Interviewer: The binder covers a surface of helices, loops and a little strand on a DUF1007 domain-containing protein from Rhodobacterales.

The target sequence is: MLVILLIMPTDAAAHPHVFVDVKLRVSVDKDGAFEGVEVQWMYDDFYSLLLLTDMGLDPDGNGSLEDNELLLLDGFDLNWVEGFAGDTIATRNGKPVVLGPPQRNGIKVENGLVISTHFRSSSGMADGIIIKAFDPTFYTAYNLVGSVIVEGPCTAKVQNADLDAAYTMVEELLYAMPASKAEDDFPKVGEAFADTVSLSCVF

The starting minibinder, 77 residues long, is: MKVTVNGIEARSKVKSHPSEDGTRFIIQFLVREDGKLKLGSVFLKAPPEDLDRVDLEAEFDEDDNLARVTDVEVTRR

Predicted complex (target, then binder):
């Protein structure tokens, strides 16, 4: 019996099980007030297949669902437990910017991939807002794709995560921790893997 | 490379992340156990091209996602 990998914390730290491509559309009104953010989640093909199979849904011959099947799927990822932040964090000057509960804004299946969209309403000054999409537990790996679209008098700048530093941090934290504690209290490292979206506004 | 989970052949994909001291690899797997699809992943420090098979023993949560890996056996080419 080869048990080497059971005692190597690095293997236990490799827990993104679900991979999600994220697109963001930011809405700012003409006066520079942050209206909110539209979040699109495109689930990876293995998770999409698991989800559709568990729900008894099959895409048609072109990788899409019938309208009645889409109705059953719509909202599947939006029944959040208390305290869940929607894996999307907004801050300004180091302080939280409150994002409202998710409002359904579309569901589709393309080429067997489940694509869910929701809107998070907000308020306050948009200039200087930082947005990051990440799962703190790193169970889901989010990858920000495409340009961040901004509707309004702002531009978005994306700073990519330093993945070498993020993986190094994970390894150092797990190796410094007793194996029993690592199993019970896995460090919340997901933020280190997140790209940073910064809003700059002119109004 | 062949991947099994609880003695059952799984579908798998390898994702890689280059780093200063080499490349890290993640195996994402999908297996049908007792009629239900189960999903999970593990890191490997060895390139998958050097491996013949990876055999996992695993427990899954109520949502059919990996909860724990209880054994790993790696066979090199």

How do they meet?

Designer: The binder's strands lie across target H17 and F19, a hydrophobic patch around target F46, and a helix bearing target Y167 and E171. All structures and binding changes here are computed, and none is confirmed by measurement. Each variant is compared with the reference, the best design so far.

Interviewer: Summarise the effect of K to Y at position 15 with Q to K at position 28.

Designer: Reduced binding is predicted. In the reference, both binder residues touch target F19, and Q28 also hydrogen-bonds to target D44 and the H17 backbone. The variant has no reliable pose to explain the loss, and the start remains the reference.

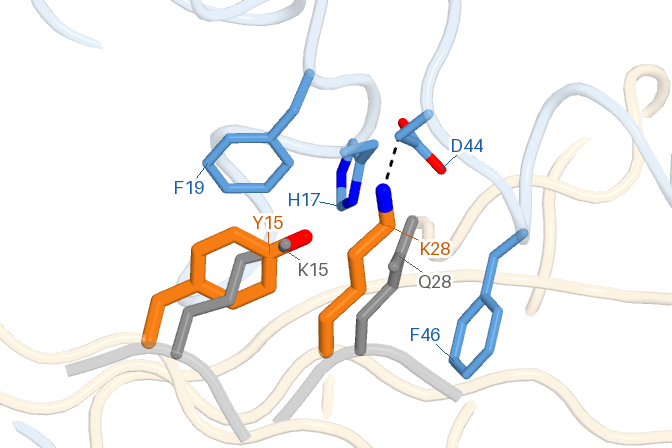
K to Y at position 15 and Q to K at position 28, with old side chains gray, new ones orange, and target H17, F19, D44 and F46 blue. Here and below, any dashes link polar atoms that lie close in one sampled model; the description keeps to bonds found in a majority of the models.

Interviewer: R to Y at position 24 with D to G at position 64: good idea or bad?

Designer: Good idea; predicted affinity rises, and this becomes the reference. Binder Y24 rests against target E171, replacing a salt bridge, while G64 removes a negative charge near target D54. Relieving that repulsion may help, but neither substitution is isolated.

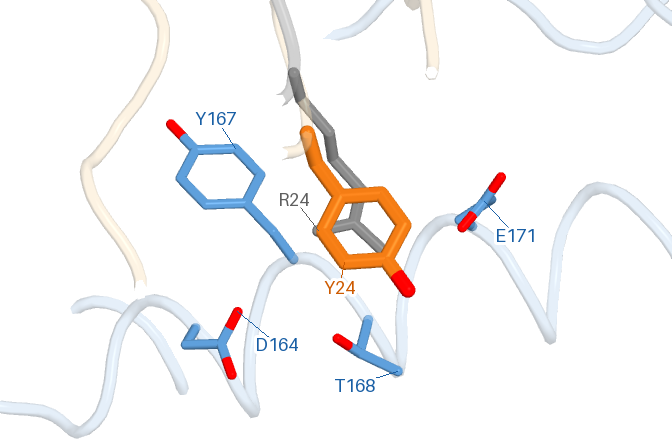
R to Y at position 24, with target D164, Y167, T168 and E171.

Interviewer: Do K to W at position 13, S to K at position 19 and D to V at position 52 weaken or strengthen binding?

Designer: They greatly weaken predicted binding and are dropped. No pose can be trusted. Binder S19 and D52 only graze the target, whereas K13 forms a salt bridge with target D45, so losing that lysine is a plausible cause.

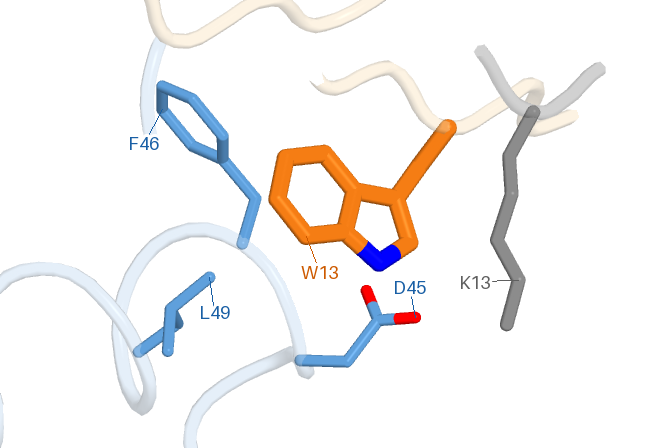
K to W at position 13, with target D45, F46 and L49.

Interviewer: What follows from Q to K at position 28 alone?

Designer: Essentially unaltered binding is predicted, so the reference stands. Lysine trades glutamine's hydrogen bonds for salt bridges with target D44 and D45, still touching target F19 and F46. That casts suspicion on binder Y15 in the earlier pair, although the reference has since changed.

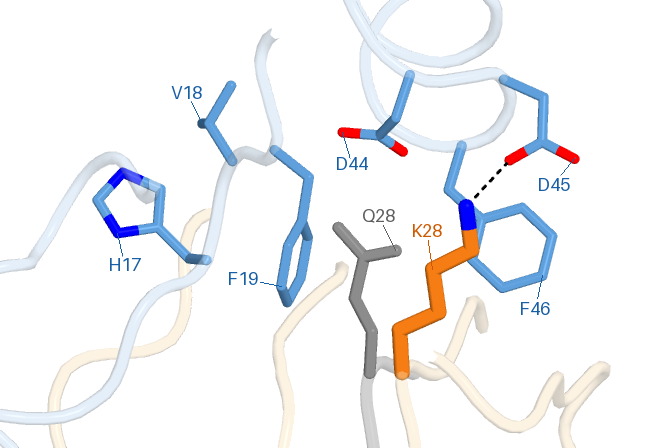
Q to K at position 28, with target H17, F19, D44, D45 and F46.

Interviewer: Is Y to N at position 24 with S to W at position 41 a good idea?

Designer: A bad one; predicted binding drops sharply, and neither is kept. Binder position 24 shifts its contact from target E171 to Y167. Binder W41 engages target H17 but gives up serine's hydrogen bonds to the target backbone at A14 and P16. That loop may suit a small side chain, though either substitution could be responsible.

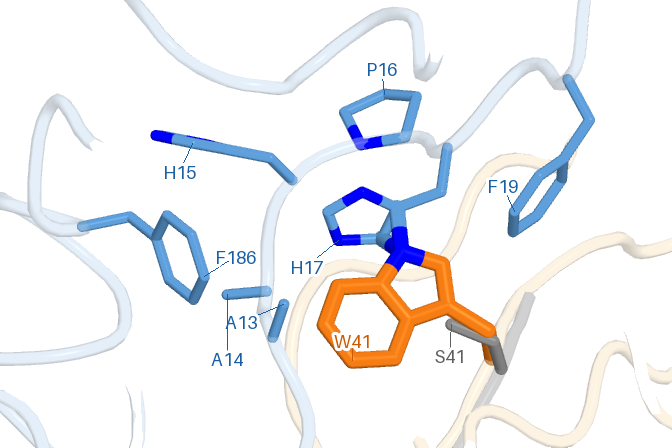
S to W at position 41, with target A14, H15, P16 and H17.

Interviewer: Does A to R at position 67 weaken or strengthen binding?

Designer: Neither; it's steady in the prediction, so alanine stays. Alanine skims target E183 and arginine skims target D11 and A12, suggesting a peripheral position.

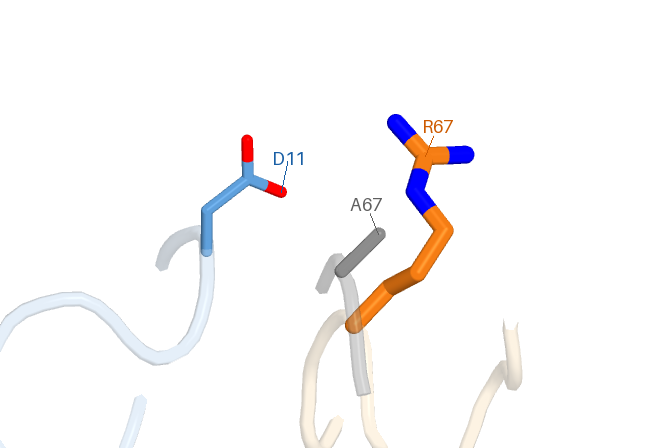
A to R at position 67, with target D11.

Interviewer: Summarise Q to S at position 28, L to F at position 44 and R to P at position 76.

Designer: Enhanced binding is predicted, and all three enter the reference. Binder S28 keeps contact with target F46 without glutamine's hydrogen bonds, F44 newly reaches target A12, and P76 gives up arginine's contact with target I4. The pose shifts, letting binder K13 pair with target D44 and binder H17 hydrogen-bond to target D164. The gain may come from this resettling, but no single substitution can take credit.

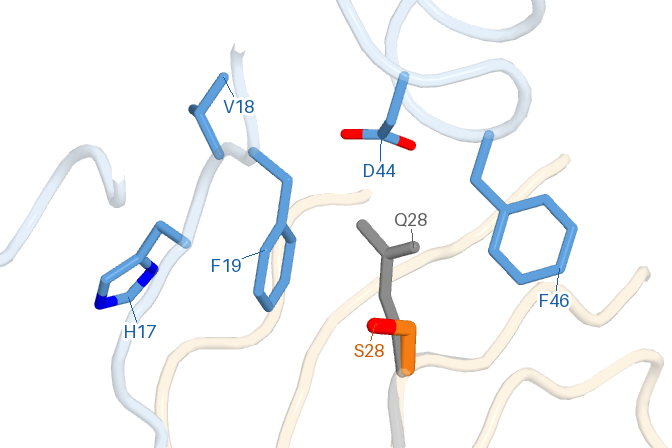
Q to S at position 28, with target H17, F19, D44 and F46.

Interviewer: S to V at position 12: good idea or bad?

Designer: Neither, really. Predicted binding holds steady, and serine stays. Both side chains only brush target F46, so the added hydrophobic surface probably finds little use.

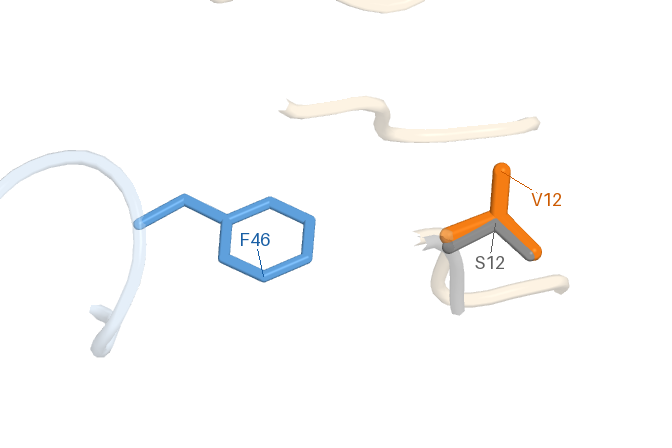
S to V at position 12, with target F46.

Interviewer: Do R to E at position 11 and Y to F at position 24 weaken or strengthen binding?

Designer: Neither; modelled binding is about level, and the reference holds. Binder position 11 touches target F46 with either charge. Binder F24 loses the hydrogen bond to target E171 but still lies against it and target Y167, suggesting that the hydroxyl is dispensable.

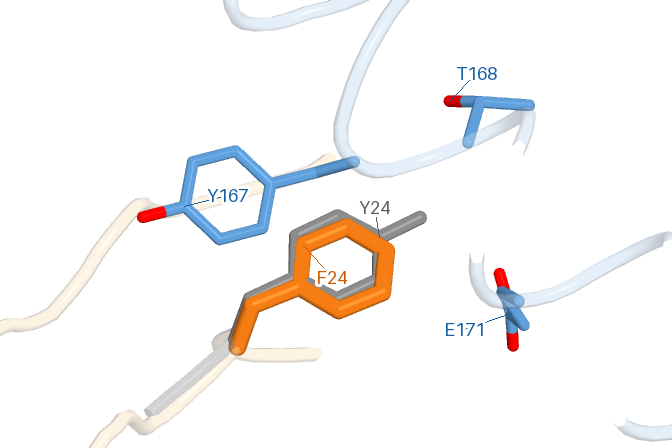
Y to F at position 24, with target Y167, T168 and E171.

Interviewer: What is the consequence of L to Y at position 30?

Designer: Reduced binding is predicted, so leucine stays. Tyrosine still meets target F46 and adds a hydrogen bond to the target's H17 backbone. However, the pose shifts, parting binder I26 from target F19 and binder S28 from target F46. The larger ring seems to cost its neighbours more than it gains.

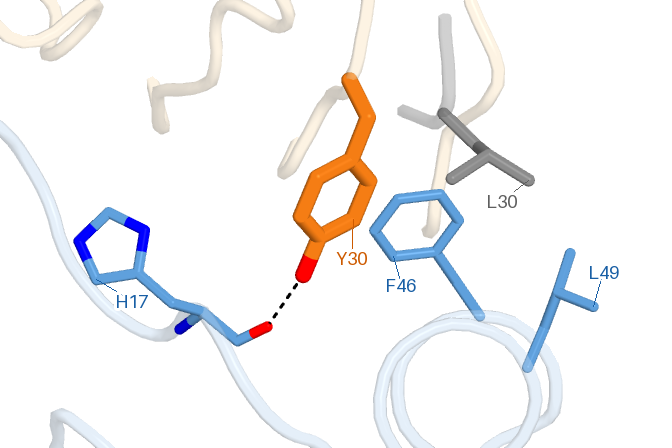
L to Y at position 30, with target H17, F46 and L49.

Interviewer: K to W at position 13, H to Y at position 17 and A to K at position 67: good idea or bad?

Designer: Bad idea; computed binding falls steeply, no dependable pose emerges, and all are discarded. In the reference, binder K13 pairs with target D44 and D45, and binder H17 hydrogen-bonds to target D164. Either loss could matter. Both variants with W13 fare very poorly, but neither isolates it.

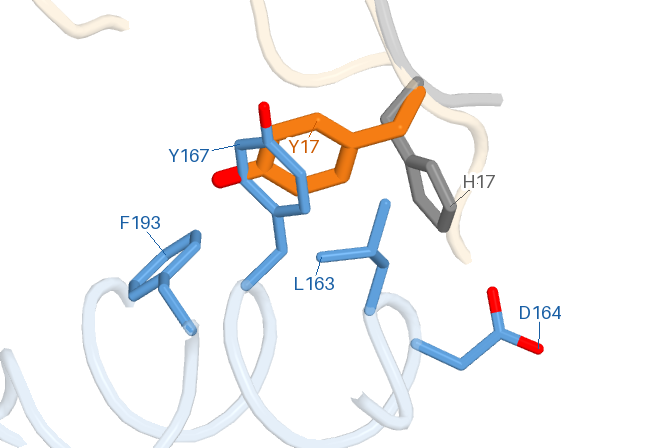
H to Y at position 17, laid onto the reference pose, with target L163, D164 and Y167.

Interviewer: Does N to L at position 65 weaken or strengthen binding?

Designer: It strengthens predicted binding and joins the reference. Asparagine in this binder loop hardly reaches target L50, whereas leucine nestles against target Y47 and Y139. Binder L39 also regains target F46 and Y47, and binder L66 regains target H17. A nonpolar side chain probably suits those tyrosine rings better than an amide.

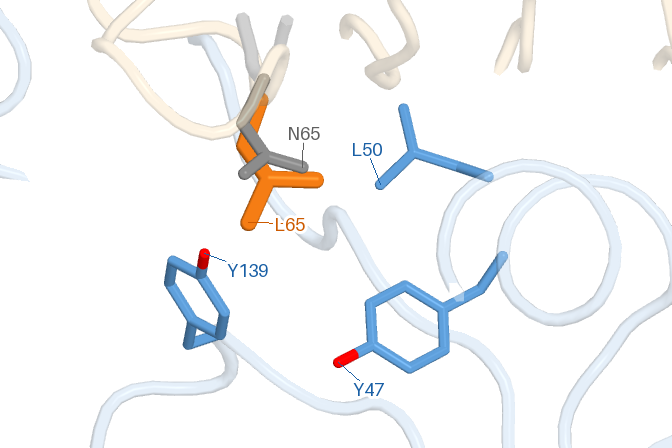
N to L at position 65, with target Y47, L50 and Y139.

Interviewer: Summarise Y to R at position 24 with F to I at position 44.

Designer: Reduced binding is expected, so neither carries forward. Binder R24 forms a salt bridge with target E171 and a hydrogen bond with target T168, and I44 finds target I7. Yet binder I26 loses target P16, and binder S41 loses target F19. Those losses may outweigh the gains, but the substitutions cannot be separated.

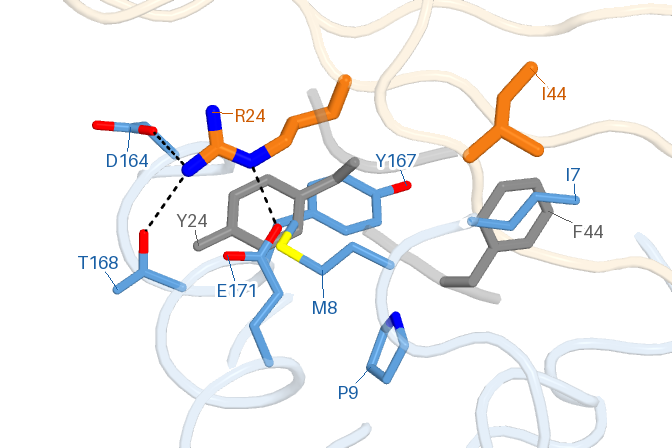
Y to R at position 24 and F to I at position 44, with target I7, Y167, T168 and E171.

Interviewer: Is L to V at position 30 a good idea?

Designer: No, predicted binding drops, and leucine remains. Valine still touches target F46, but binder L39 loses that ring and binder L66 loses target H17. Since tyrosine also does worse, leucine's size and shape appear to matter.

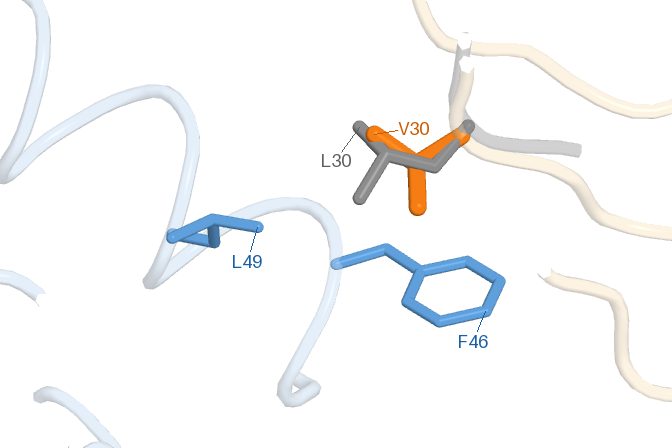
L to V at position 30, with target F46 and L49.

Interviewer: Do G to N at position 40 and S to W at position 41 weaken or strengthen binding?

Designer: They weaken it greatly in the prediction and are set aside. Binder N40, like glycine, makes little contact. Binder W41 spreads over target H15, P16, H17 and F138, but serine's hydrogen bond to the target backbone disappears and the pose moves. Bulk at 41 is again suspect, though never tested alone.

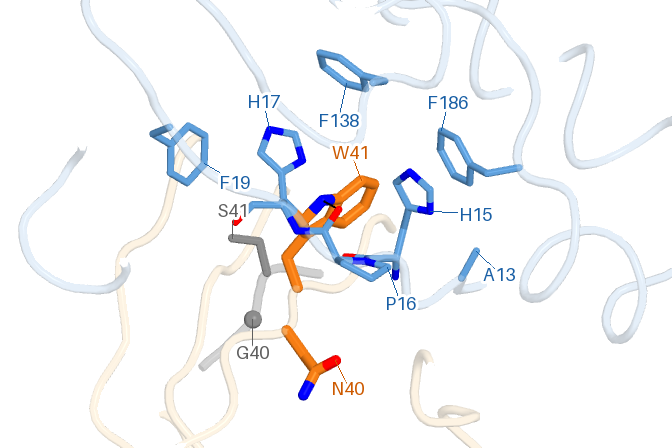
G to N at position 40 and S to W at position 41, with target H15, P16, H17 and F138.

Interviewer: What does E to D at position 73 do?

Designer: Predicted binding is about unaltered, so glutamate stays. It only grazes target L5, and the shorter aspartate has no lasting contact, so there seems little to lose.

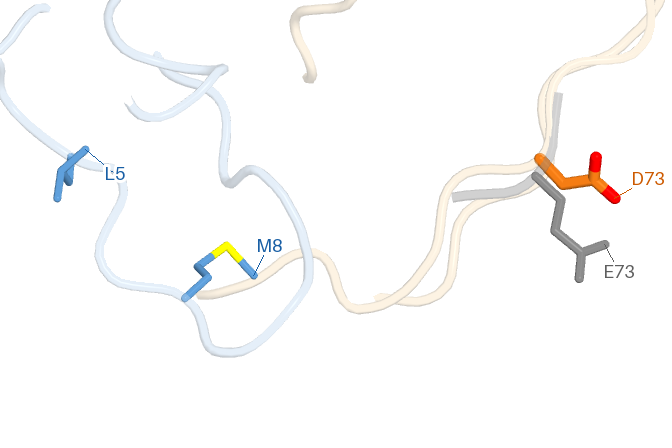
E to D at position 73, with target L5 and M8.

Interviewer: G to D at position 40: good idea or bad?

Designer: Bad idea; modelled binding drops, and glycine is retained. Aspartate hydrogen-bonds to target H17, which glycine merely brushes, but binder L66 loses that histidine and binder L65 loses target Y47. The added side chain may disturb the loop's packing.

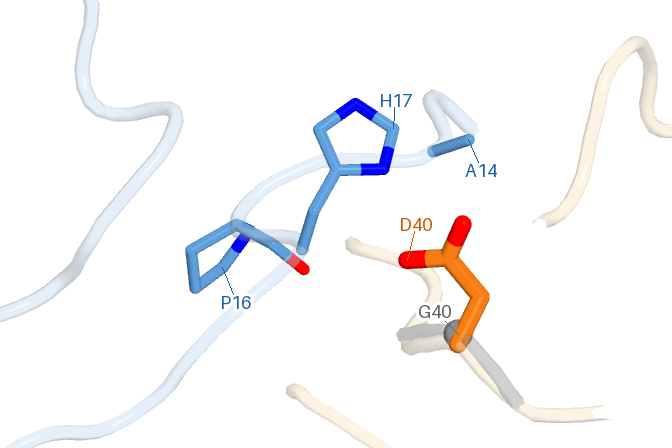
G to D at position 40, with target A14, P16 and H17.

Interviewer: Which design ranks best overall?

Designer: The one that adds Y24, S28, F44, G64, L65 and P76 to the start, over which it is predicted to improve greatly.

Its sequence is: MKVTVNGIEARSKVKSHPSEDGTYFIISFLVREDGKLKLGSVFFKAPPEDLDRVDLEAEFDEDGLLARVTDVEVTPR

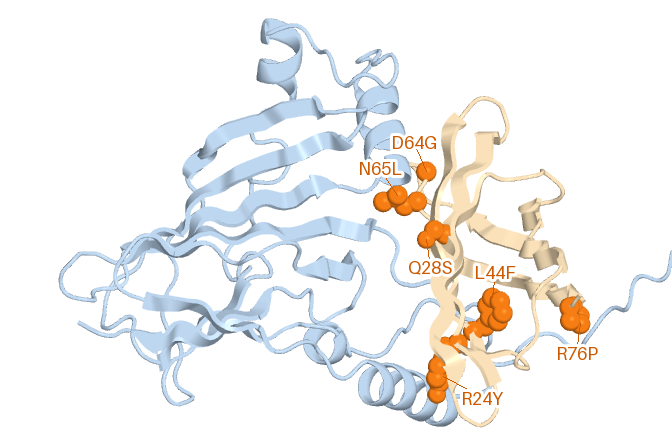
The final complex, with the target pale blue, the binder pale orange and side chains that differ from the start as orange spheres.

Interviewer: What does this target want from a binder?

Designer: The predictions favor leucines at binder positions 30, 37, 39 and 65, covering target F46, Y47, L49, L50 and Y139. Along the target's D164 to L174 helix, they favor an aromatic ring at binder position 24, supported by binder H17 and F43. The best design also keeps binder K13 paired with target D45, binder K15 on target F19, and the small binder residues G40 and S41 beside the target's P16 loop.

They disfavor tyrosine or valine at 30 and aspartate at 40. Less certainly, because these come from combined substitutions, they disfavor tryptophan at 13 or 41 and an acid near target D54. A new hydrogen bond or salt bridge seems to offer little when the surrounding packing is lost.